Mutating a minibinder against a flavodoxin domain

The surface covered by this binder belongs to a flavodoxin domain-containing protein from Methanomicrobiaceae. It combines a helical face, where hydrophobic side chains lie among lysines, with neighbouring loops rich in tyrosine and glycine.

Target sequence: MNNRILVIYATKYGATEGIATAIAEGLRKQGREVDVRNVKDVFDITGYSAVIIGSPIYYGKVLPELVAFVSLHKNMLHEIPVIGFLSGYSLLDISPEKKQAASAAFDQILEHIELRDIGYFAGKISEEHLSFKDKAVMKIIGAKPGDYRNREAAVIWAQGLIDLCLLQL

Starting binder, 86 residues: SMTMLEKIINFLKEVKEEFGSDVDLDGLETEEDVINAIKRLKKSIAGKPGSDEMAVVFDFLLEIVEMMKDGKKDEAEAELMFAVPD

The two are predicted to dock like this:
Amino acid sequence: MNNRILVIYATKYGATEGIATAIAEGLRKQGREVDVRNVKDVFDITGYSAVIIGSPIYYGKVLPELVAFVSLHKNMLHEIPVIGFLSGYSLLDISPEKKQAASAAFDQILEHIELRDIGYFAGKISEEHLSFKDKAVMKIIGAKPGDYRNREAAVIWAQGLIDLCLLQL
Amino acid sequence: SMTMLEKIINFLKEVKEEFGSDVDLDGLETEEDVINAIKRLKKSIAGKPGSDEMAVVFDFLLEIVEMMKDGKKDEAEAELMFAVPD
């Protein structure tokens, strides 16, 4: 009963869902019951022993619907472990310095709650969704279209979270 | 290896060549130098095919480099580095 975990993801074009399902697989391999939900479909978090929240980084921030969700549910989120994850192309070759820069994407979340850990995962860039400005940014940072997600990294990271879920309030 | 300011400078040089601008982009070292270069290049290419779309990019880069100049380099780099859509 007290091993139910909710994995919540925000996404713009769907790539972050794949990371969320890999995280759920890792937790299930460790004996946990896991629900995976798009943040826009989550209305009630009653009955979960821990929550994992994730978003792509877009212009240095998590998506606004994740911030709104956390603001709405902050009283309940204070009572259980909350863990974050981020996706983005620039997380492909993550260093301690890049982790520090990327973690600022959670600043608006951190105004409301604490996060016990943050996972950092490479994302996906689809040509069909790129504006002129997106293409210019990609040229500046040296990014190319492609699916850079590493499912195995997300599974392994999630398997290591078991101790965080055991630290129930 | 290359700083974010250097990456922006290289991008400006590519835009200069693409649009055939005469703006001098040599010797840019500071955020203020780059801000002034973006403004000059934006004016130089105005009215040419594709310049309206490029002006949107320049306005974004001006915001980024202004943040860097104001001591918000980590925030500016994060905004640029993570501007690519999911």

All structures and binding effects here are computed, and none of these binders has been made or assayed.

At the start, the binder's first and third helices lie against the target's helical face, from Phe132 to Ile140. Its fourth helix sits by target Tyr59 and Ser90, and its C-terminal tail runs among the target's loops. Each variant is built on the current lead, initially the starting binder, and compared with it.

Variant 1. Val57→Tyr, in the binder's third helix, makes predicted binding much weaker. Valine rests on target Phe132, Lys133 and Ala136, whereas tyrosine keeps only Lys133 and reaches to Val137 and Ile140. Farther away, binder Met81 loses its backbone hydrogen bond to target Ser90. The ring is probably too large for this site and disturbs how the binder sits.

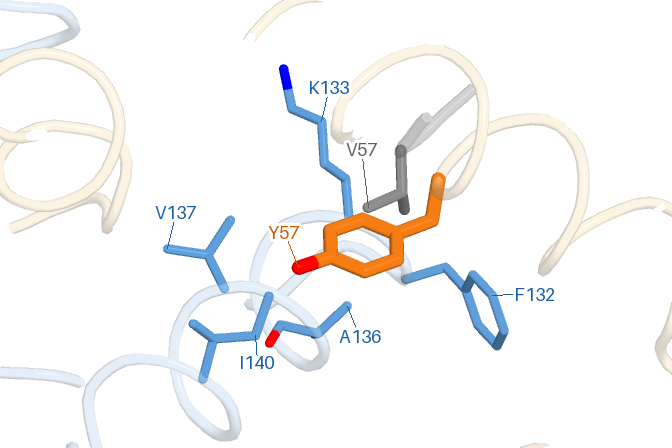
Val57→Tyr beside target Phe132, Lys133, Ala136, Val137 and Ile140, with the old side chain gray, the new one orange and target residues blue. Each close-up shows one of several predicted models, with close polar atoms joined by dashes; the text follows the consensus of the predictions, so the two can differ.

Variant 2. With Glu14→Leu in the first helix and Phe60→His in the third, computed binding goes down. Leucine touches target Lys139 but cannot form glutamate's salt bridge. Histidine, smaller and more polar than phenylalanine, keeps target Lys133 and gives up Tyr59 and Val137. Either loss could be responsible.

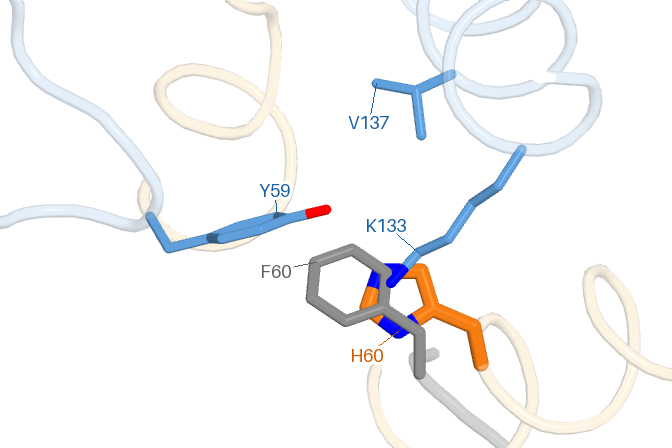
Phe60→His with target Tyr59, Lys133 and Val137.

Variant 3. Val57→Ile weakens the modelled interaction. Isoleucine meets the same target residues as valine, but binder Phe11 loses target Lys139 and binder Leu80 loses target Val137. Taken with the tyrosine result, this suggests a snug site where even one extra carbon pushes neighbouring contacts apart.

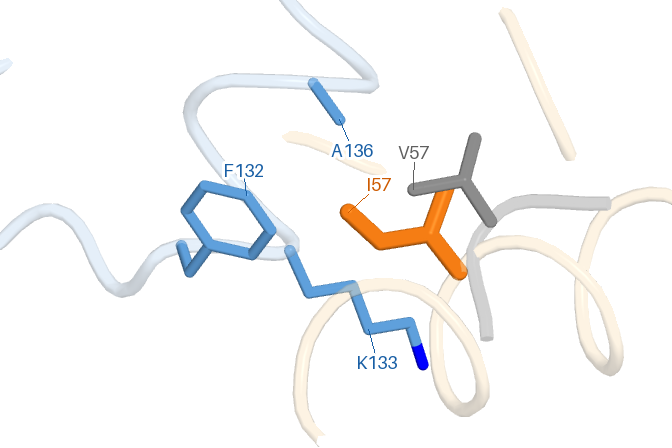
Val57→Ile with target Phe132, Lys133 and Ala136.

Variant 4. Asp86→Pro, at the binder's C-terminus, leaves predicted binding about the same. Aspartate hydrogen-bonds to target Thr11 and Thr16 and touches Ala15 and Pro56. Proline drops the hydrogen bonds and lies against Lys12, Pro56 and Tyr58, so packing may compensate for the polar contacts. The lead keeps its aspartate.

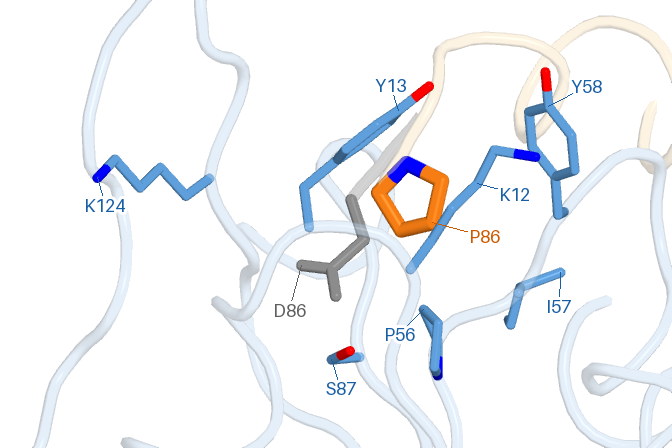
Asp86→Pro among target Lys12, Tyr13, Pro56 and Tyr58.

Variant 5. Glu14→Asp is paired with Glu79→Tyr in the fourth helix, and predicted binding is weaker. The shorter aspartate only grazes target Phe132 and Lys139, and the salt bridge is gone. Tyr79 meets target Gly60, where glutamate lay on Tyr59. Binder Glu53 and Val57 also slip off target Phe132, so the cost cannot be assigned to one site.

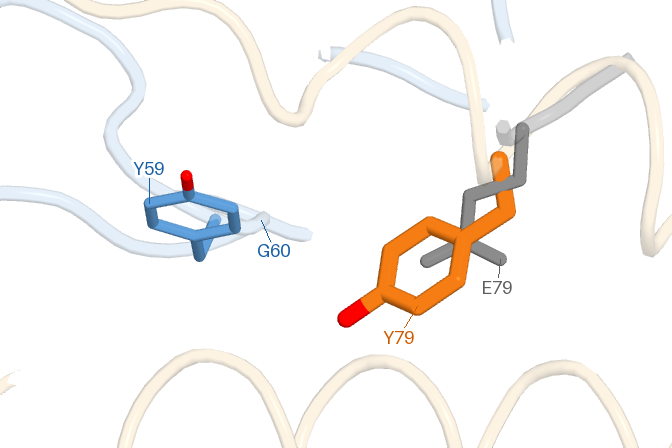
Glu79→Tyr near target Tyr59 and Gly60, with the old binder laid onto the new pose.

Variant 6. Glu79→Gln on its own lowers computed binding. Glutamine is about the size of glutamate but uncharged, and it leaves target Tyr59 for a faint contact with Ala101. Binder Glu53 and Val57 again lose target Phe132. That distant change suggests the whole binder shifts, though the contacts do not show why.

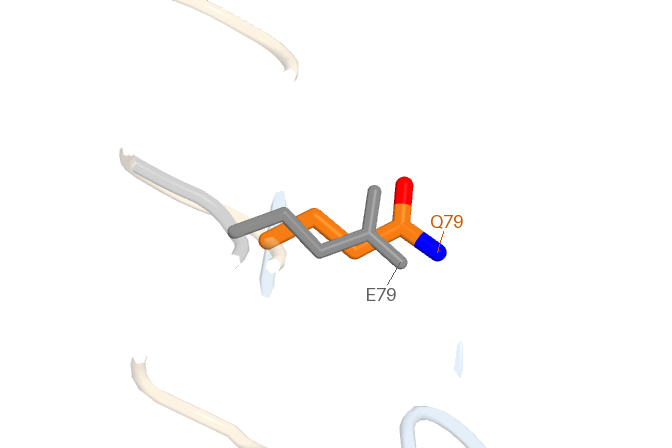
Glu79→Gln with the old binder laid onto the new pose and no target residue near enough to draw.

Variant 7. Glu53→Lys in the third helix is combined with Glu79→Tyr, and the modelled interaction gets stronger. Each new side chain keeps its predecessor's partner: Lys53 lies on target Phe132, and Tyr79 on target Tyr59. Lysine's long chain and positive charge can suit an aromatic face, as can a second aromatic ring, but neither mutation is tested alone. In the tail, binder Val84 gains target Asp134 and binder Pro85 gains target Lys12. Both mutations enter the current lead.

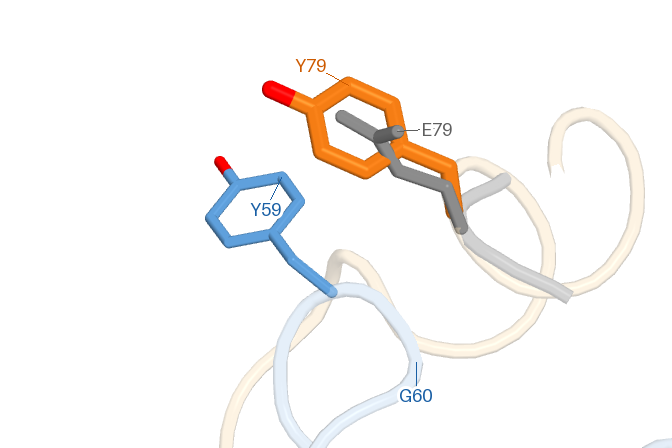
Glu79→Tyr with target Tyr59 and Gly60.

Variant 8. After Asp86→Asn, computed binding is essentially unchanged. In the current lead, aspartate touches target Ala15 and Pro56, hydrogen-bonds to Ser87 and pairs its backbone with that of Tyr13. Asparagine instead rests on Gly88 and bonds to the backbone of Tyr89. This looks like an even exchange that does not depend on a negative charge, and it is not carried forward.

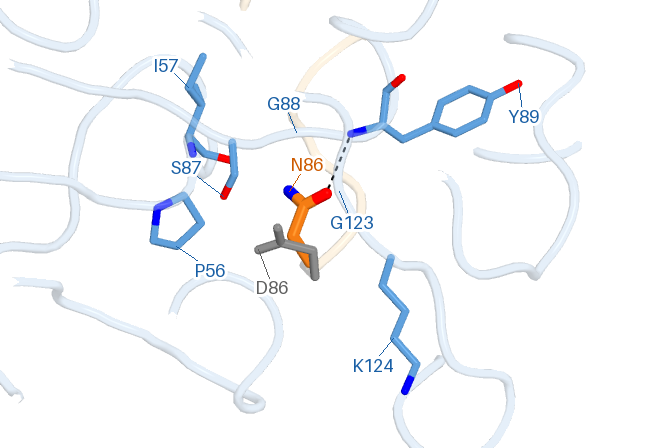
Asp86→Asn with target Pro56, Ser87, Gly88 and Tyr89.

Variant 9. Glu14→Leu together with Leu80→Arg, in the fourth helix, gives weaker predicted binding. Leu14 hardly reaches target Lys139, the former salt-bridge partner. Leu80 sits on target Val137 and Ile141, while arginine finds no lasting contact. A charged group is a poor match for that hydrophobic pair, although the missing salt bridge may share the blame.

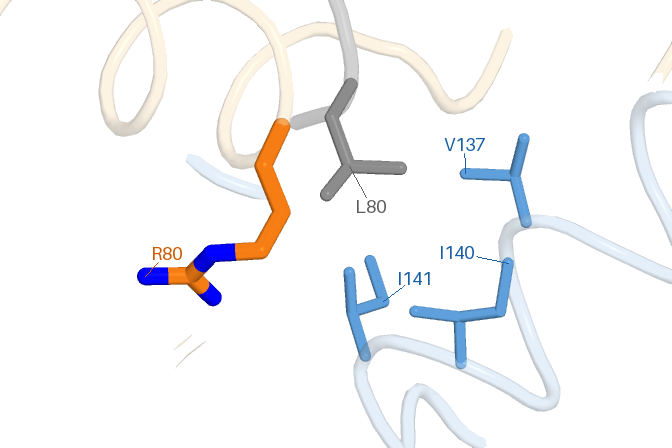
Leu80→Arg with target Val137, Ile140 and Ile141.

Variant 10. When Phe11→Met in the first helix accompanies Phe60→Asp, computed binding goes down sharply. Phe11 spans target Ala136, Lys139 and Ile140, of which methionine retains only Ile140. Asp60 forms a salt bridge with target Lys133 but abandons Tyr59 and Val137. The new charge pair apparently cannot make up for removing both aromatic rings from the helical face.

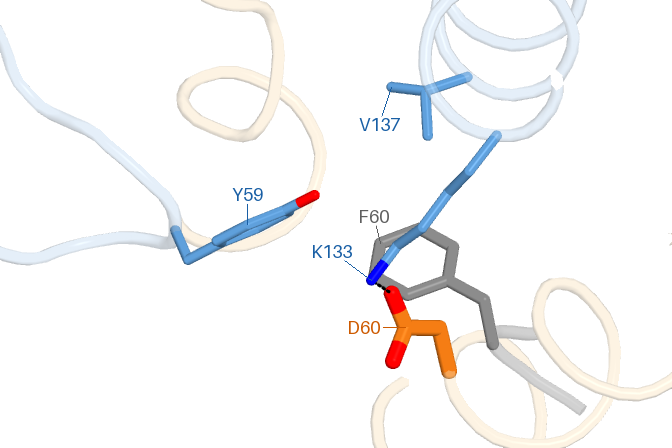
Phe60→Asp with target Tyr59, Lys133 and Val137.

Variant 11. Phe11→Met with Leu61→Lys, in the third helix, makes the modelled interaction far weaker. The variant has no reliable placement on the target, so its contacts cannot be read. In the current lead, both original residues touch target Ile140. Replacing a ring and introducing a charge there plausibly undoes a shared hydrophobic cluster.

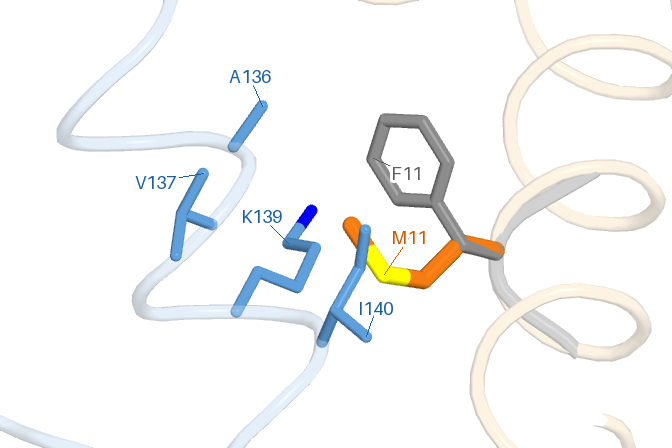
Phe11→Met near target Ala136, Lys139 and Ile140, with the variant laid onto the earlier design's pose.

Variant 12. Phe82→Leu and Ala83→Leu, where the fourth helix meets the tail, weaken predicted binding. Phe82 nestles against target Ile57, Ser90 and Leu91 and makes a backbone hydrogen bond with Tyr59. Leu82 touches Ile57 and Ala102 and lacks that bond. Leu83 keeps alanine's partners, target Tyr59 and Val137, and adds Asp134. An underfilled site at 82 or crowding at 83 could each explain the drop.

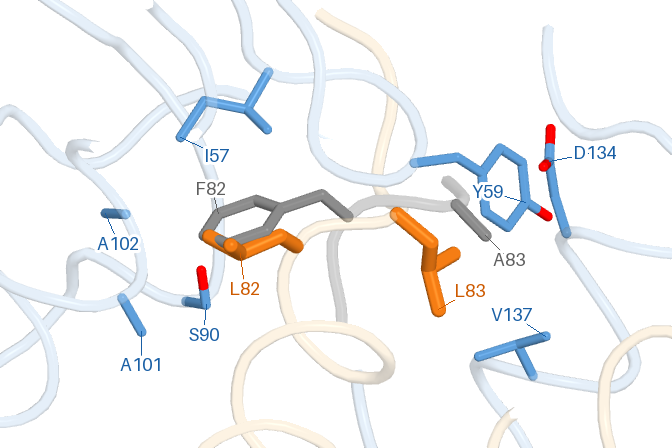
Phe82→Leu and Ala83→Leu with target Ile57, Tyr59, Ser90, Ala102, Asp134 and Val137.

Variant 13. With Met54→Asp alone, in the third helix, predicted binding is much weaker. Methionine lies on target Phe132, and the aspartate variant cannot be positioned with any certainty. A short, charged side chain probably cannot cover that ring, and it may also destabilize the binder's helix.

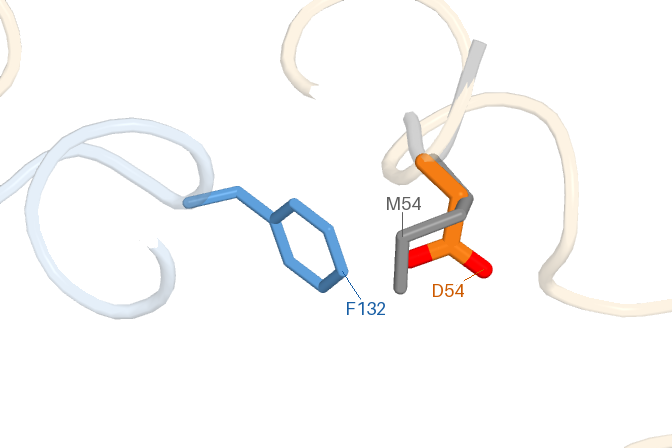
Met54→Asp near target Phe132, with the variant laid onto the earlier design's pose.

Variant 14. Lys53→Phe plus Asp86→Val has little effect on computed binding. Phe53 stays on target Phe132. Val86 keeps the backbone bond with target Tyr13 and the contact with Pro56, loses the bond to Ser87, and adds packing on Gly88, Gly123 and Lys124. Both sites may tolerate hydrophobic residues, or opposing effects may cancel. Neither mutation is kept.

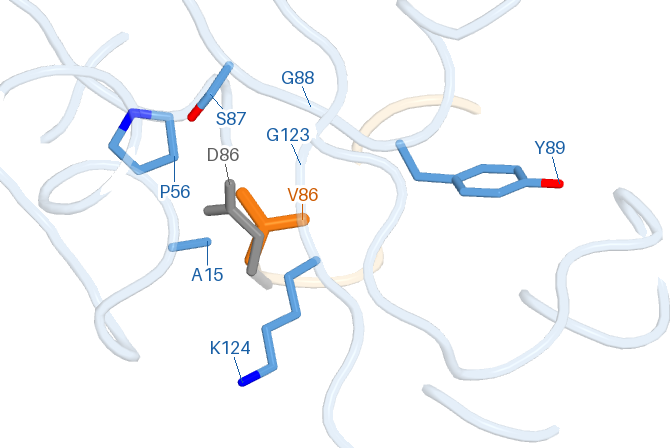
Asp86→Val with target Pro56, Ser87, Gly88, Gly123 and Lys124.

Variant 15. Val84→Ile, in the tail, makes predicted binding stronger. Isoleucine keeps valine's hydrophobic partners, target Ile125, Val137 and Met138, and no longer touches Asp134. No new partner explains the gain, but the extra carbon may fill this nonpolar pocket more completely. The same substitution is unfavorable at position 57, so the room available seems to decide its effect. Ile84 joins the current lead.

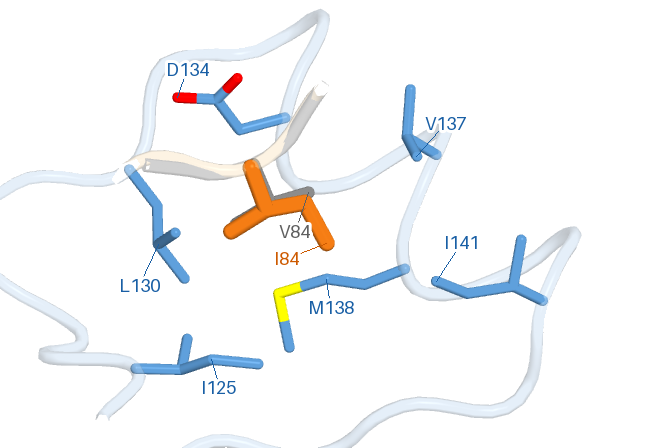
Val84→Ile with target Ile125, Asp134, Val137 and Met138.

Variant 16. Asp86→Ala makes the modelled interaction weaker. In this lead, aspartate touches target Pro56 and hydrogen-bonds with the backbones of Tyr13 and Gly88. Alanine merely rests on Gly88. Proline, asparagine and valine also give up some of aspartate's interactions, but alanine is probably too small to supply enough in return.

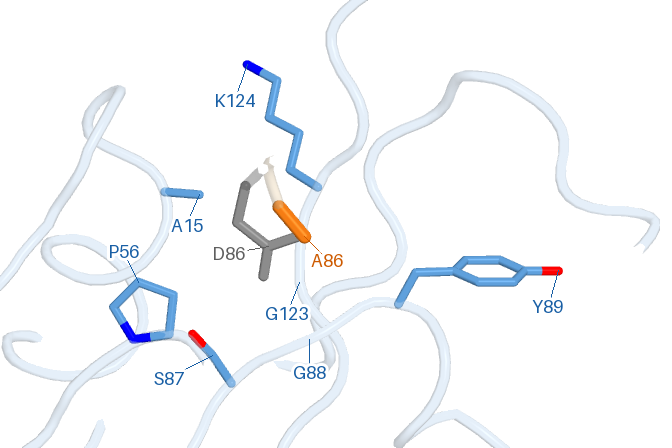
Asp86→Ala with target Pro56, Gly88 and Tyr89.

Variant 17. With Asp86→Gln, computed binding goes up. Glutamine lies along target Gly88, Tyr89, Gly123, Lys124 and Ile125 and hydrogen-bonds to the backbones of Tyr89 and Lys124, while its own backbone bonds with Lys12 as well as Tyr13. Elsewhere, binder Glu77 gains a salt bridge to target Lys98. Glutamine has asparagine's amide on a longer arm, which probably lets it reach both of these loop segments. The current lead takes on Gln86.

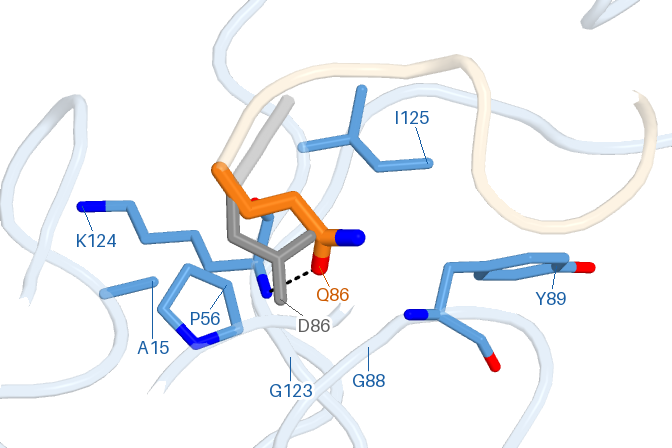
Asp86→Gln with target Gly88, Tyr89, Gly123, Lys124 and Ile125.

Variant 18. Ser44→Asp, in the binder's second helix, leaves the modelled interaction much as it is. Neither side chain has a persistent contact with the target, so the added charge presumably has little to act on. Serine stays.

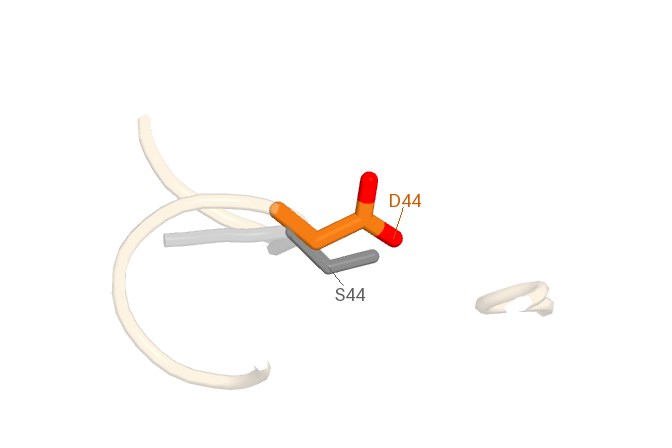
Ser44→Asp, with no target residue close enough to be shown.

The best design overall is variant 17, which carries Glu53→Lys, Glu79→Tyr, Val84→Ile and Asp86→Gln. Its predicted binding is much stronger than that of the starting binder, and its interface is modelled with confidence.

Final binder: SMTMLEKIINFLKEVKEEFGSDVDLDGLETEEDVINAIKRLKKSIAGKPGSDKMAVVFDFLLEIVEMMKDGKKDEAEAYLMFAIPQ

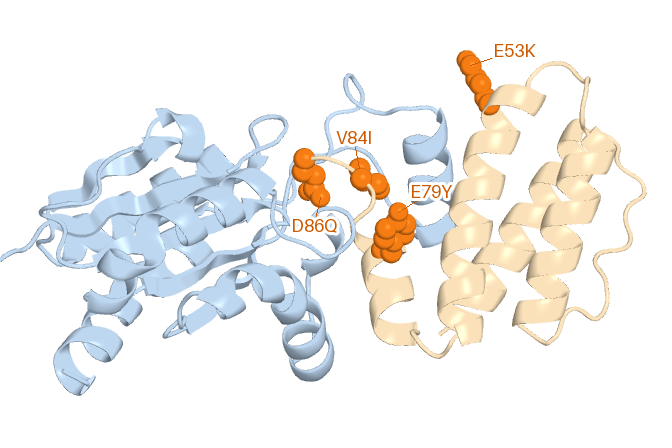
The whole final complex, with the target pale blue, the binder pale orange and the side chains that differ from the start as orange spheres.

On the target's helical face, the predictions favor close-fitting hydrophobic cover. Binder Met54 lies on target Phe132, a compact Val57 fits beside Ala136, Phe11 and Leu61 cover Ile140, and Phe60 and Leu80 meet Val137. Every variant that removes binder Glu14 and its salt bridge to target Lys139 has weaker predicted binding, though each also carries a second mutation. Lys53 and Tyr79 are favored as a pair, against target Phe132 and Tyr59.

Toward the loops, the predictions favor keeping binder Phe82 against target Ile57 and Leu91, with Ala83 beside it. They prefer isoleucine at 84, in the pocket of target Ile125, Val137 and Met138, and glutamine at 86, where a long, neutral polar side chain can bond to the target's backbone.

The changes to avoid, by the same predictions, are extra bulk at binder position 57, a charged aspartate at 54, glutamine at 79 and alanine at 86. Paired mutations also argue, less directly, against charges at 60, 61 and 80 and against giving up the aromatic rings at 11, 60 and 82.